Reshaping a helical minibinder against a cyclophilin-like domain

We start with a helical minibinder of 91 residues, lying against a face made mostly of strands on a bacterial cyclophilin-like domain-containing protein.

The target: METNSIRLTVKGGKTFTATLSDNSSAEALKELLSKGDVTVEMEDYGNMEKVGPLPTALPRNDRQTSTGPGDIILYQGKYLVIYYSTNSWNFTRIGKIDNADAAQLKSALGRGDVTVTLSSGR

The starting binder: MKEYIEAILNILETQKTPEAVIKKLSALQAKVIKENDTGEPKVKAVLYAIHNAILSMALIIKYEPDKAKALKEVAKEHIKETRKMLAKENQ

A model of the two together, with the target as the first chain:
């Protein structure tokens, strides 16, 4: 069943699937997406990640977390973060993009601002 | 590496605005990169700490200026966790 899967569509580019983490934060995102797609205007930070606000705060499950390419993070309960490189900080895991390496993600997400639409899986 | 961590904490403690914090942290970031092998795990930990502190301040400026004091304290708490992790590795 695809209920633990979401899609990320880069405006003007590719759609990726992602597998959600098993926690209340990921469940809340899944519930949010059941009500409609969510579009996030994201900015690049540090040549490692894209960050943008969700329309509503989600439950936090913050812990010291090491991230890598494809990791999807909830920061401070309200910011969606997509990694194409590595980091380590106090984060909530949301999920991971399927079948994409750092180079594919960096190419798809681009160097600057990016618009990403999240939608329910399948 | 501990001297860099204490510098991050000092910047967070003493600078009055998130903008001033970012300016000082960006300078510290450049110094760490110039003086160290950035492939070394302890150097990476310091650079992540600086990056994440800068990110915290940038988000305060753009989205949450009314919560600057509280969110700066959260960043300080997380830098202290980095300090603790680095101390454990040295014994």
């Amino acid at each position: 069943m695809e209920t633990n899967s979401i899609r990320l569509t880069v405006k003007g580019g590719k759609t990726f699937t992602a597998t959600l983490s098993d926690n209340s934060s990921a469940e809340a995102l899944k519930e949010l997406l059941s009500k409609g797609d969510v579009t996030v205007e994201m900015e690049d930070y540090g040549n490692m990640e894209k960050v943008g606000p969700l329309p509503t705060a989600l439950p936090r499950n913050d812990r010291q977390t090491s991230t890598g390419p494809g990791d999807i993070i909830l920061y401070q309960g309200k910011y969606l973060v997509i990694y194409y490189s590595t980091n380590s900080w106090n984060f909530t895991r949301i999920g991971k993009i399927d079948n994409a390496d750092a180079a594919q993600l960096k190419s798809a997400l681009g160097r600057g601002d990016v618009t990403v639409t999240l939608s329910s899986g399948r | 590496m501990k001297e860099y961590i204490e510098a991050i904490l000092n910047i967070l403690e003493t600078q009055k605005t998130p903008e001033a914090v970012i300016k000082k942290l960006s300078a510290l970031q450049a110094k760490v990169i110039k003086e160290n092998d950035t492939g070394e795990p302890k150097v990476k930990a310091v650079l992540y700490a600086i990056h994440n502190a800068i990110l915290s301040m940038a988000l305060i400026i753009k989205y949450e200026p009314d919560k600057a004091k509280a969110l700066k304290e959260v960043a300080k708490e997380h830098i202290k966790e980095t300090r603790k992790m680095l101390a454990k590795e040295n014994q």

Helix 3 of the binder makes most of the contacts. Its Y48 and N52 meet the target's T86 to W89 stretch, while H51, L55, A58 and L59 lie among target tyrosines Y45, Y75 and Y79. Further along, binder K62 and E64 form salt bridges with target E43 and K78, and helix 4 rests against target W89.

Every structure and change in binding here is a computer prediction, and none is an experimental observation. Each step mutates the parent sequence, meaning the best design so far.

Step 1. With K67->I and M85->I, both in helix 4, the modelled interface deteriorates sharply. K67 sits near the target's K78, a like charge, and M85 touches target Q64; neither isoleucine keeps a steady contact. Removing a repulsion sounds helpful, but any benefit is outweighed, and we cannot tell which mutation is costly.

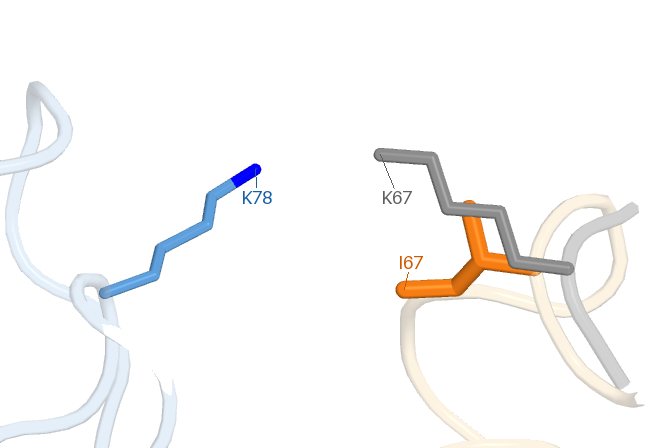
K67->I near target K78, with the old side chain in gray, the new one in orange and target residues in blue. Dashes in these pictures mark polar contacts in a single prediction; the description keeps to bonds found in a majority of the models.

Step 2. Y48->M with Y63->F scores far below the parent sequence. Y48 lies along target T86, N87 and S88 and hydrogen bonds to T86, while Y63 rests on target P53 and Y79. The variant cannot be placed reliably on the target. Losing a ring and two hydroxyls may loosen both ends of helix 3, though the two effects are not separated.

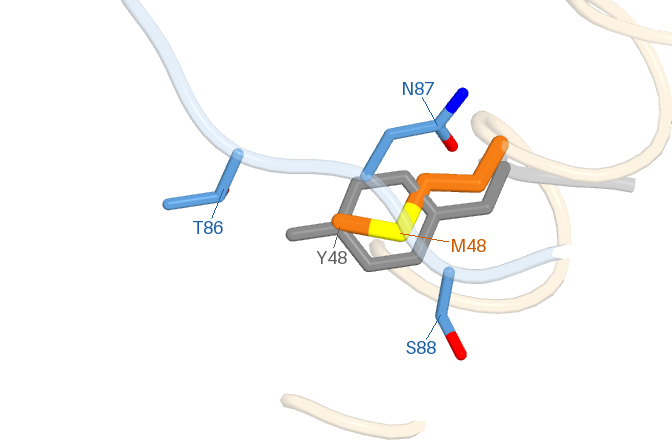
Y48->M beside target T86, N87 and S88.

Step 3. A58->D and K69->A together give what is expected to be a stronger binder. The aspartate keeps alanine's contact with target Y45 and adds a hydrogen bond to it, despite lying near the negative target E43. Binder K62 also gains a hydrogen bond to Y45, while losing its packing against E43. Position 69 has no steady contact before or after, so the bonds to Y45 are the likelier explanation, without being isolated. Both mutations enter the parent sequence.

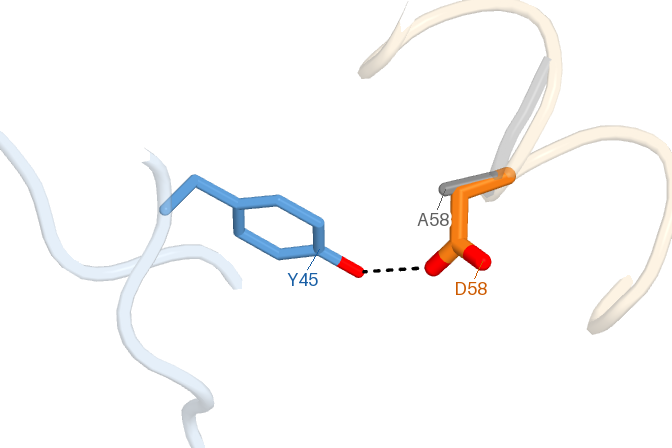
A58->D beside target Y45.

Step 4. K80->E, a charge reversal in helix 4, scores well below the parent sequence. Neither side chain holds a contact with the target, and binder H78 merely trades a hydrogen bond with target N90 for one with W89. The contacts do not explain so large a drop.

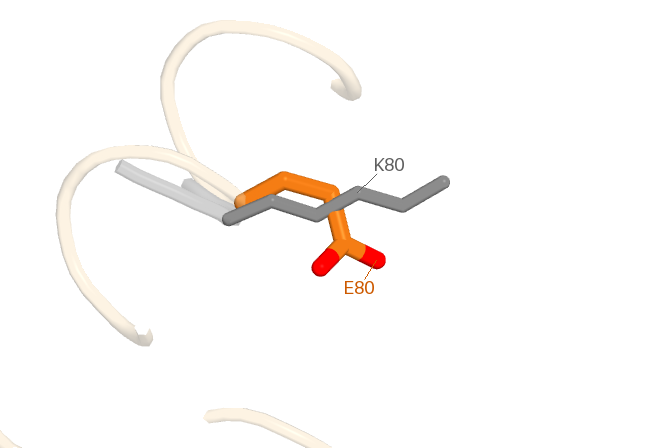
K80->E, with no target residue near enough to draw.

Step 5. We combine L55->I with E81->L, and the modelled interface deteriorates. Leucine 55 reaches target Y45, V51 and Y75, whereas isoleucine, which branches closer to the backbone, reaches only Y45. Position 81 also loses its faint contact with target Q64 and N90. Poorer packing at 55 is a plausible cause, although either mutation could contribute.

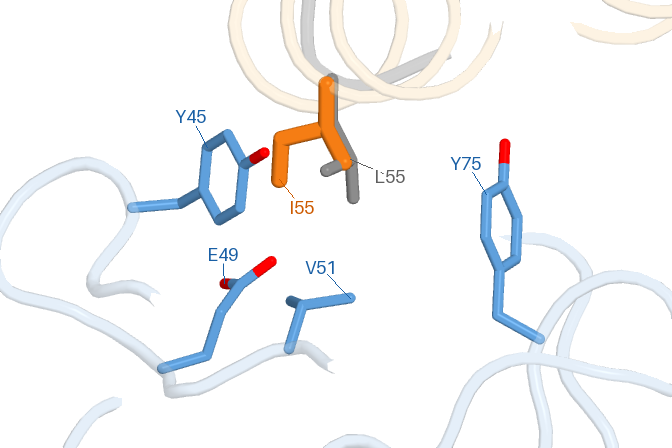
L55->I among target Y45, E49, V51 and Y75.

Step 6. I54->K, in helix 3, leaves the predicted binding about level. The isoleucine has no steady contact. After the mutation, positions 54 and 55 make backbone hydrogen bonds with target Y45, but D58 and K62 lose their bonds to it. This looks like an even exchange, and the parent sequence stays.

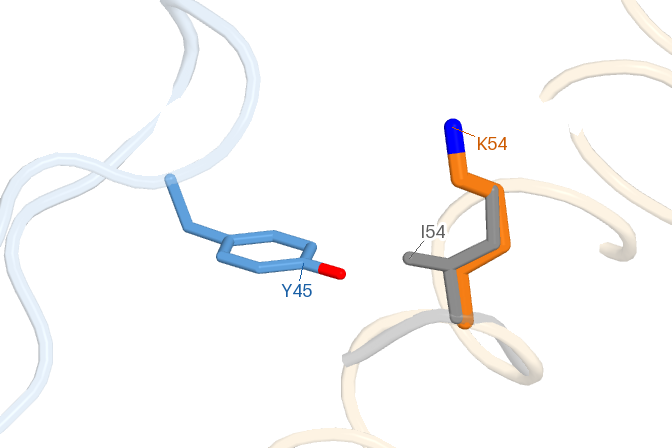
I54->K beside target Y45.

Step 7. K80->E returns alongside T82->V, and the pair scores above the parent sequence. Position 80 still makes no steady contact, and valine 82, like the threonine, only grazes target W89. The changes lie elsewhere: binder A49 now meets W89, L59 reaches target V51, and S56 rests against target Y75 instead of hydrogen bonding to it. Binder E64 loses its packing against target K78 and its bond to Y79. Since K80->E alone fares badly, the valine makes the difference in this pairing, perhaps by subtly reseating the helices. We carry both forward.

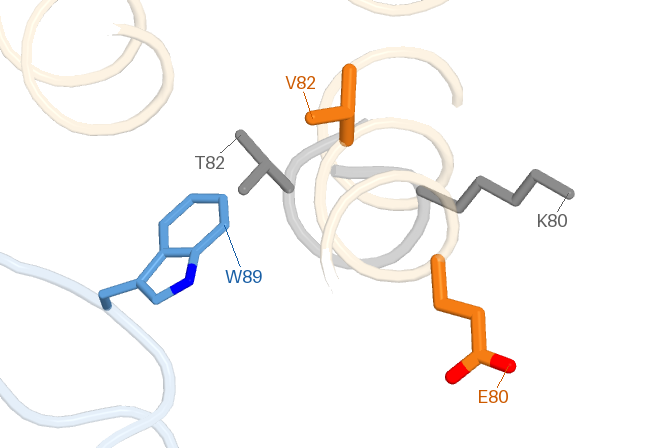
T82->V and K80->E with target W89, the old binder laid onto the new pose.

Step 8. L59->Y is expected to make a much weaker binder. The leucine nestles among target V51, Y75 and Y79, and with tyrosine there the prediction settles on no reliable arrangement. The site probably lacks room for a large ring tipped with a hydroxyl.

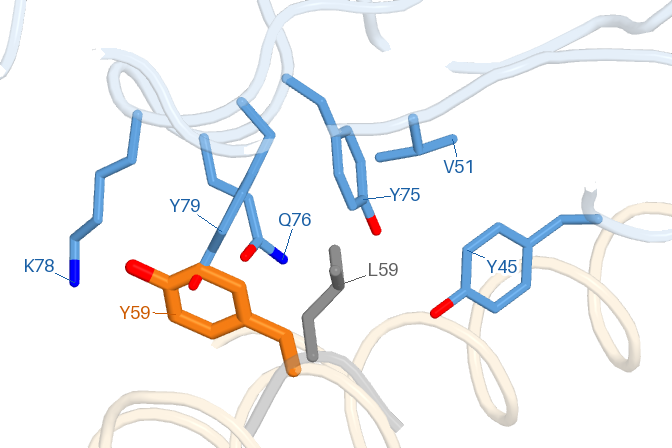
L59->Y, laid onto the earlier design's pose, among target Y45, V51, Y75, Q76, K78 and Y79.

Step 9. With E13->K, in helix 1, the modelled interface improves. Neither residue contacts the target steadily, yet binder N52 gains a backbone hydrogen bond with target Y75, and S56 exchanges packing for hydrogen bonds to target Y75 and Q76. The effect appears indirect, and the contacts do not show how it travels. K13 joins the parent sequence.

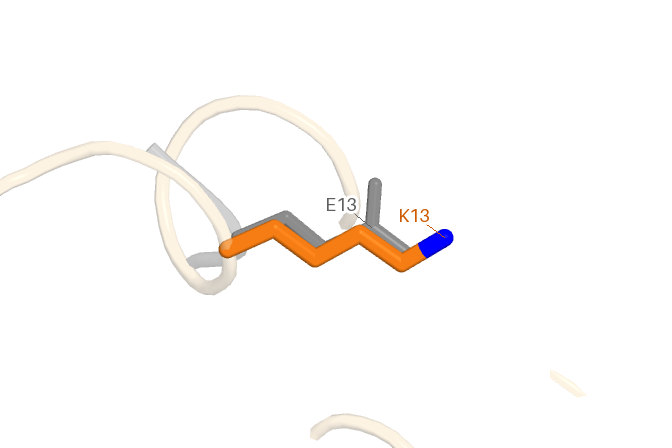
E13->K, with no target residue near enough to draw.

Step 10. V74->Q, in helix 4, scores below the parent sequence. Valine lies against target Q76, and glutamine keeps that contact while adding a hydrogen bond. The contacts alone do not explain the decline; perhaps the bond fails to repay the cost of stripping water from a flexible, polar side chain.

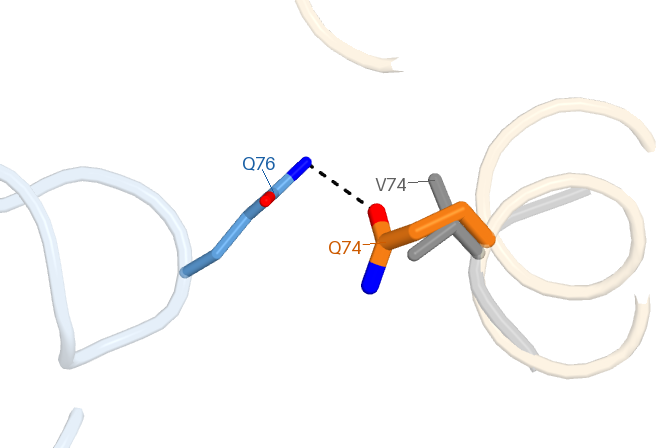
V74->Q beside target Q76.

Step 11. After H51->Y, we expect a weaker binder. Histidine lies against target Y45 and M48 and hydrogen bonds to E49. Tyrosine keeps all this, reaches target G46 and N87, and bonds to the backbone of Y45. However, binder Y48 loses its hold on target T86, and L55 loses target V51. The larger ring seems to win its contacts at its neighbours' expense.

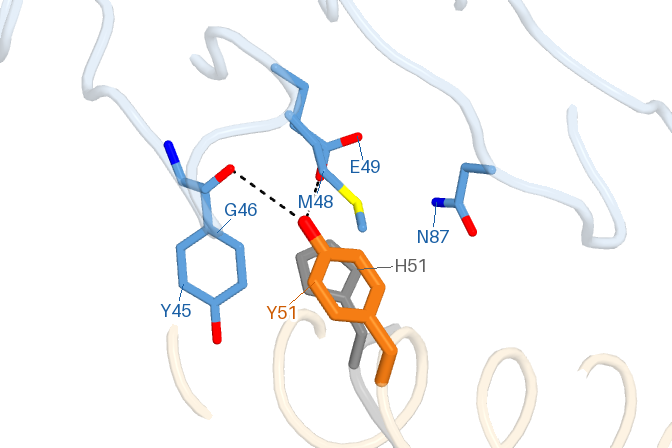
H51->Y among target Y45, G46, M48, E49 and N87.

Step 12. Pairing H51->W with Y63->H makes the modelled interface deteriorate greatly. Tryptophan keeps the partners of H51 and adds target G46, and histidine 63 still touches target P53 and Y79. Meanwhile, binder S56 loses its hydrogen bond to target Y75. Excess bulk at 51 would fit the previous step, but the smaller ring at 63 may share the blame.

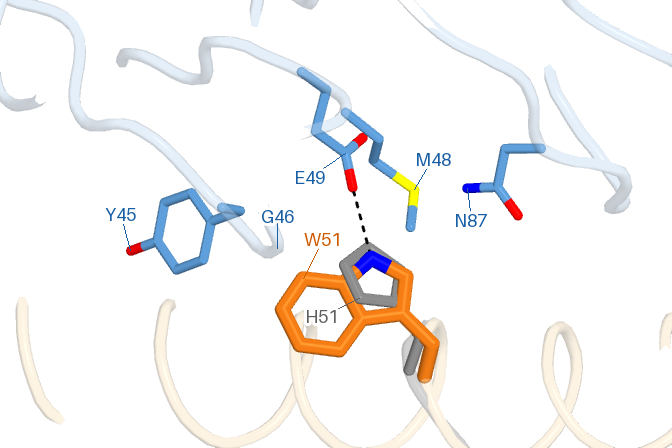
H51->W among target Y45, G46, M48, E49 and N87.

Step 13. L55->D falls far below the parent sequence in score. Of leucine's partners, target Y45, V51 and Y75, aspartate keeps only Y45, and it brings a negative charge close to target E49. Neighbouring binder residues also lose contacts with target V51, Y75 and Q76. A short, charged side chain seems ill suited to this largely nonpolar patch.

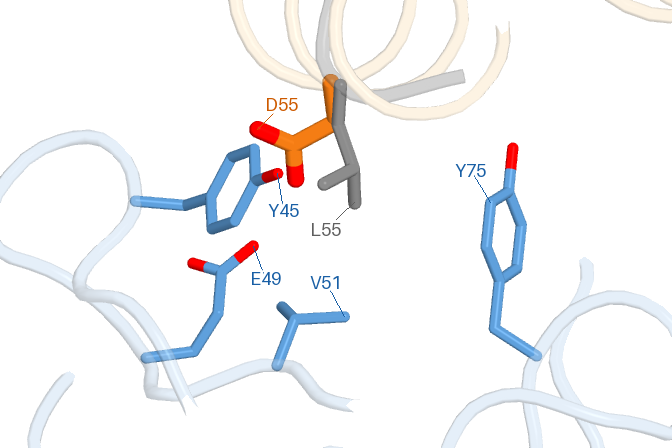
L55->D among target Y45, E49, V51 and Y75.

Step 14. N52->S plus L55->N yields a much weaker predicted binder. In the parent sequence, N52 hydrogen bonds with target N87 and Y75 and leans on W89, while L55 covers the nonpolar patch. The variant has no dependable placement, so we cannot read its contacts. Serine may be too short, and asparagine too polar, but the pair does not separate these ideas.

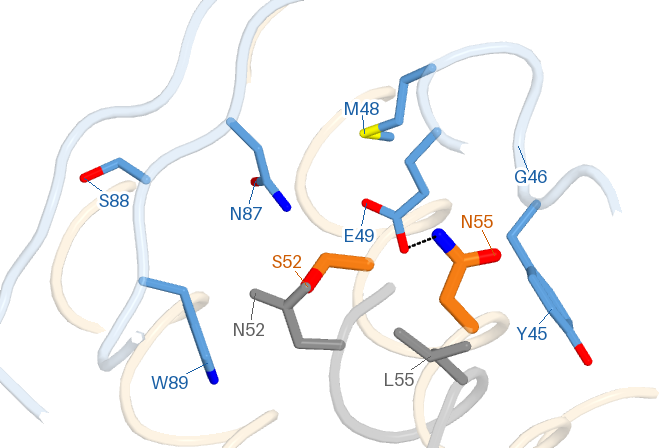
N52->S and L55->N with target Y45, G46, M48, E49, N87, S88 and W89.

Step 15. On L59->I, the modelled interface deteriorates markedly. Isoleucine touches the same target residues as leucine, V51, Y75 and Y79, but binder S56 loses its hydrogen bonds to target Y75 and Q76. Taken with the tyrosine result, this suggests that shape matters here as well as hydrophobicity.

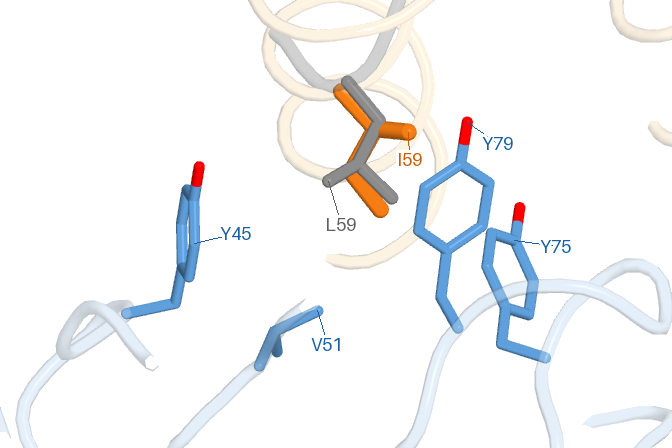
L59->I among target Y45, V51, Y75 and Y79.

Step 16. K62->R scores about the same as the parent sequence. Arginine preserves the salt bridge with target E43 and the packing against it, though it drops lysine's hydrogen bond to target Y45. Either positive side chain appears to serve, and the lysine stays.

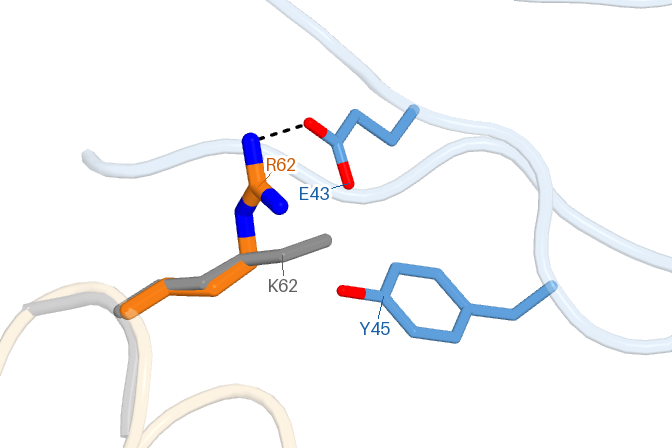
K62->R beside target E43 and Y45.

The best design overall is the one from step 9, carrying E13->K, A58->D, K69->A, K80->E and T82->V. It scores far above the start, and its interface is predicted with confidence.

Its sequence: MKEYIEAILNILKTQKTPEAVIKKLSALQAKVIKENDTGEPKVKAVLYAIHNAILSMDLIIKYEPDKAAALKEVAKEHIEEVRKMLAKENQ

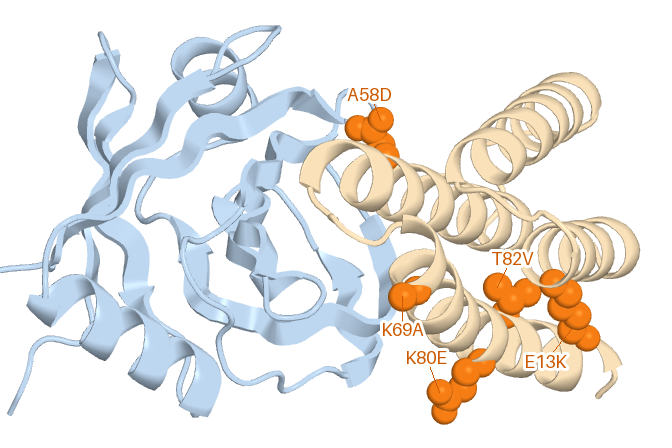
The whole final complex, with the target in pale blue, the binder in pale orange and the side chains that differ from the start as orange spheres.

So what does this target want? The predictions favor a helix that lays leucines at binder positions 55 and 59 over target Y45, V51, Y75 and Y79. Around them, they favor a compact histidine at 51 bonding to target E49, a serine at 56 bonding to target Y75 and Q76, and a positive charge at 62 facing target E43. Binder Y48, N52 and Y63 look worth keeping and D58 worth having, although each is tested only in a pair. Helix 4 supports this core, with V74 against target Q76 and H78, E81 and M85 around target W89.

The predictions disfavor a bulkier ring at 51, polar or early-branching side chains at 55, tyrosine or isoleucine at 59, and glutamine at 74. Away from the interface, they favor lysine at 13, and glutamate at 80 only in company with valine at 82. Above all, they favor an intact leucine core and its surrounding hydrogen bonds over extra contacts that disturb them.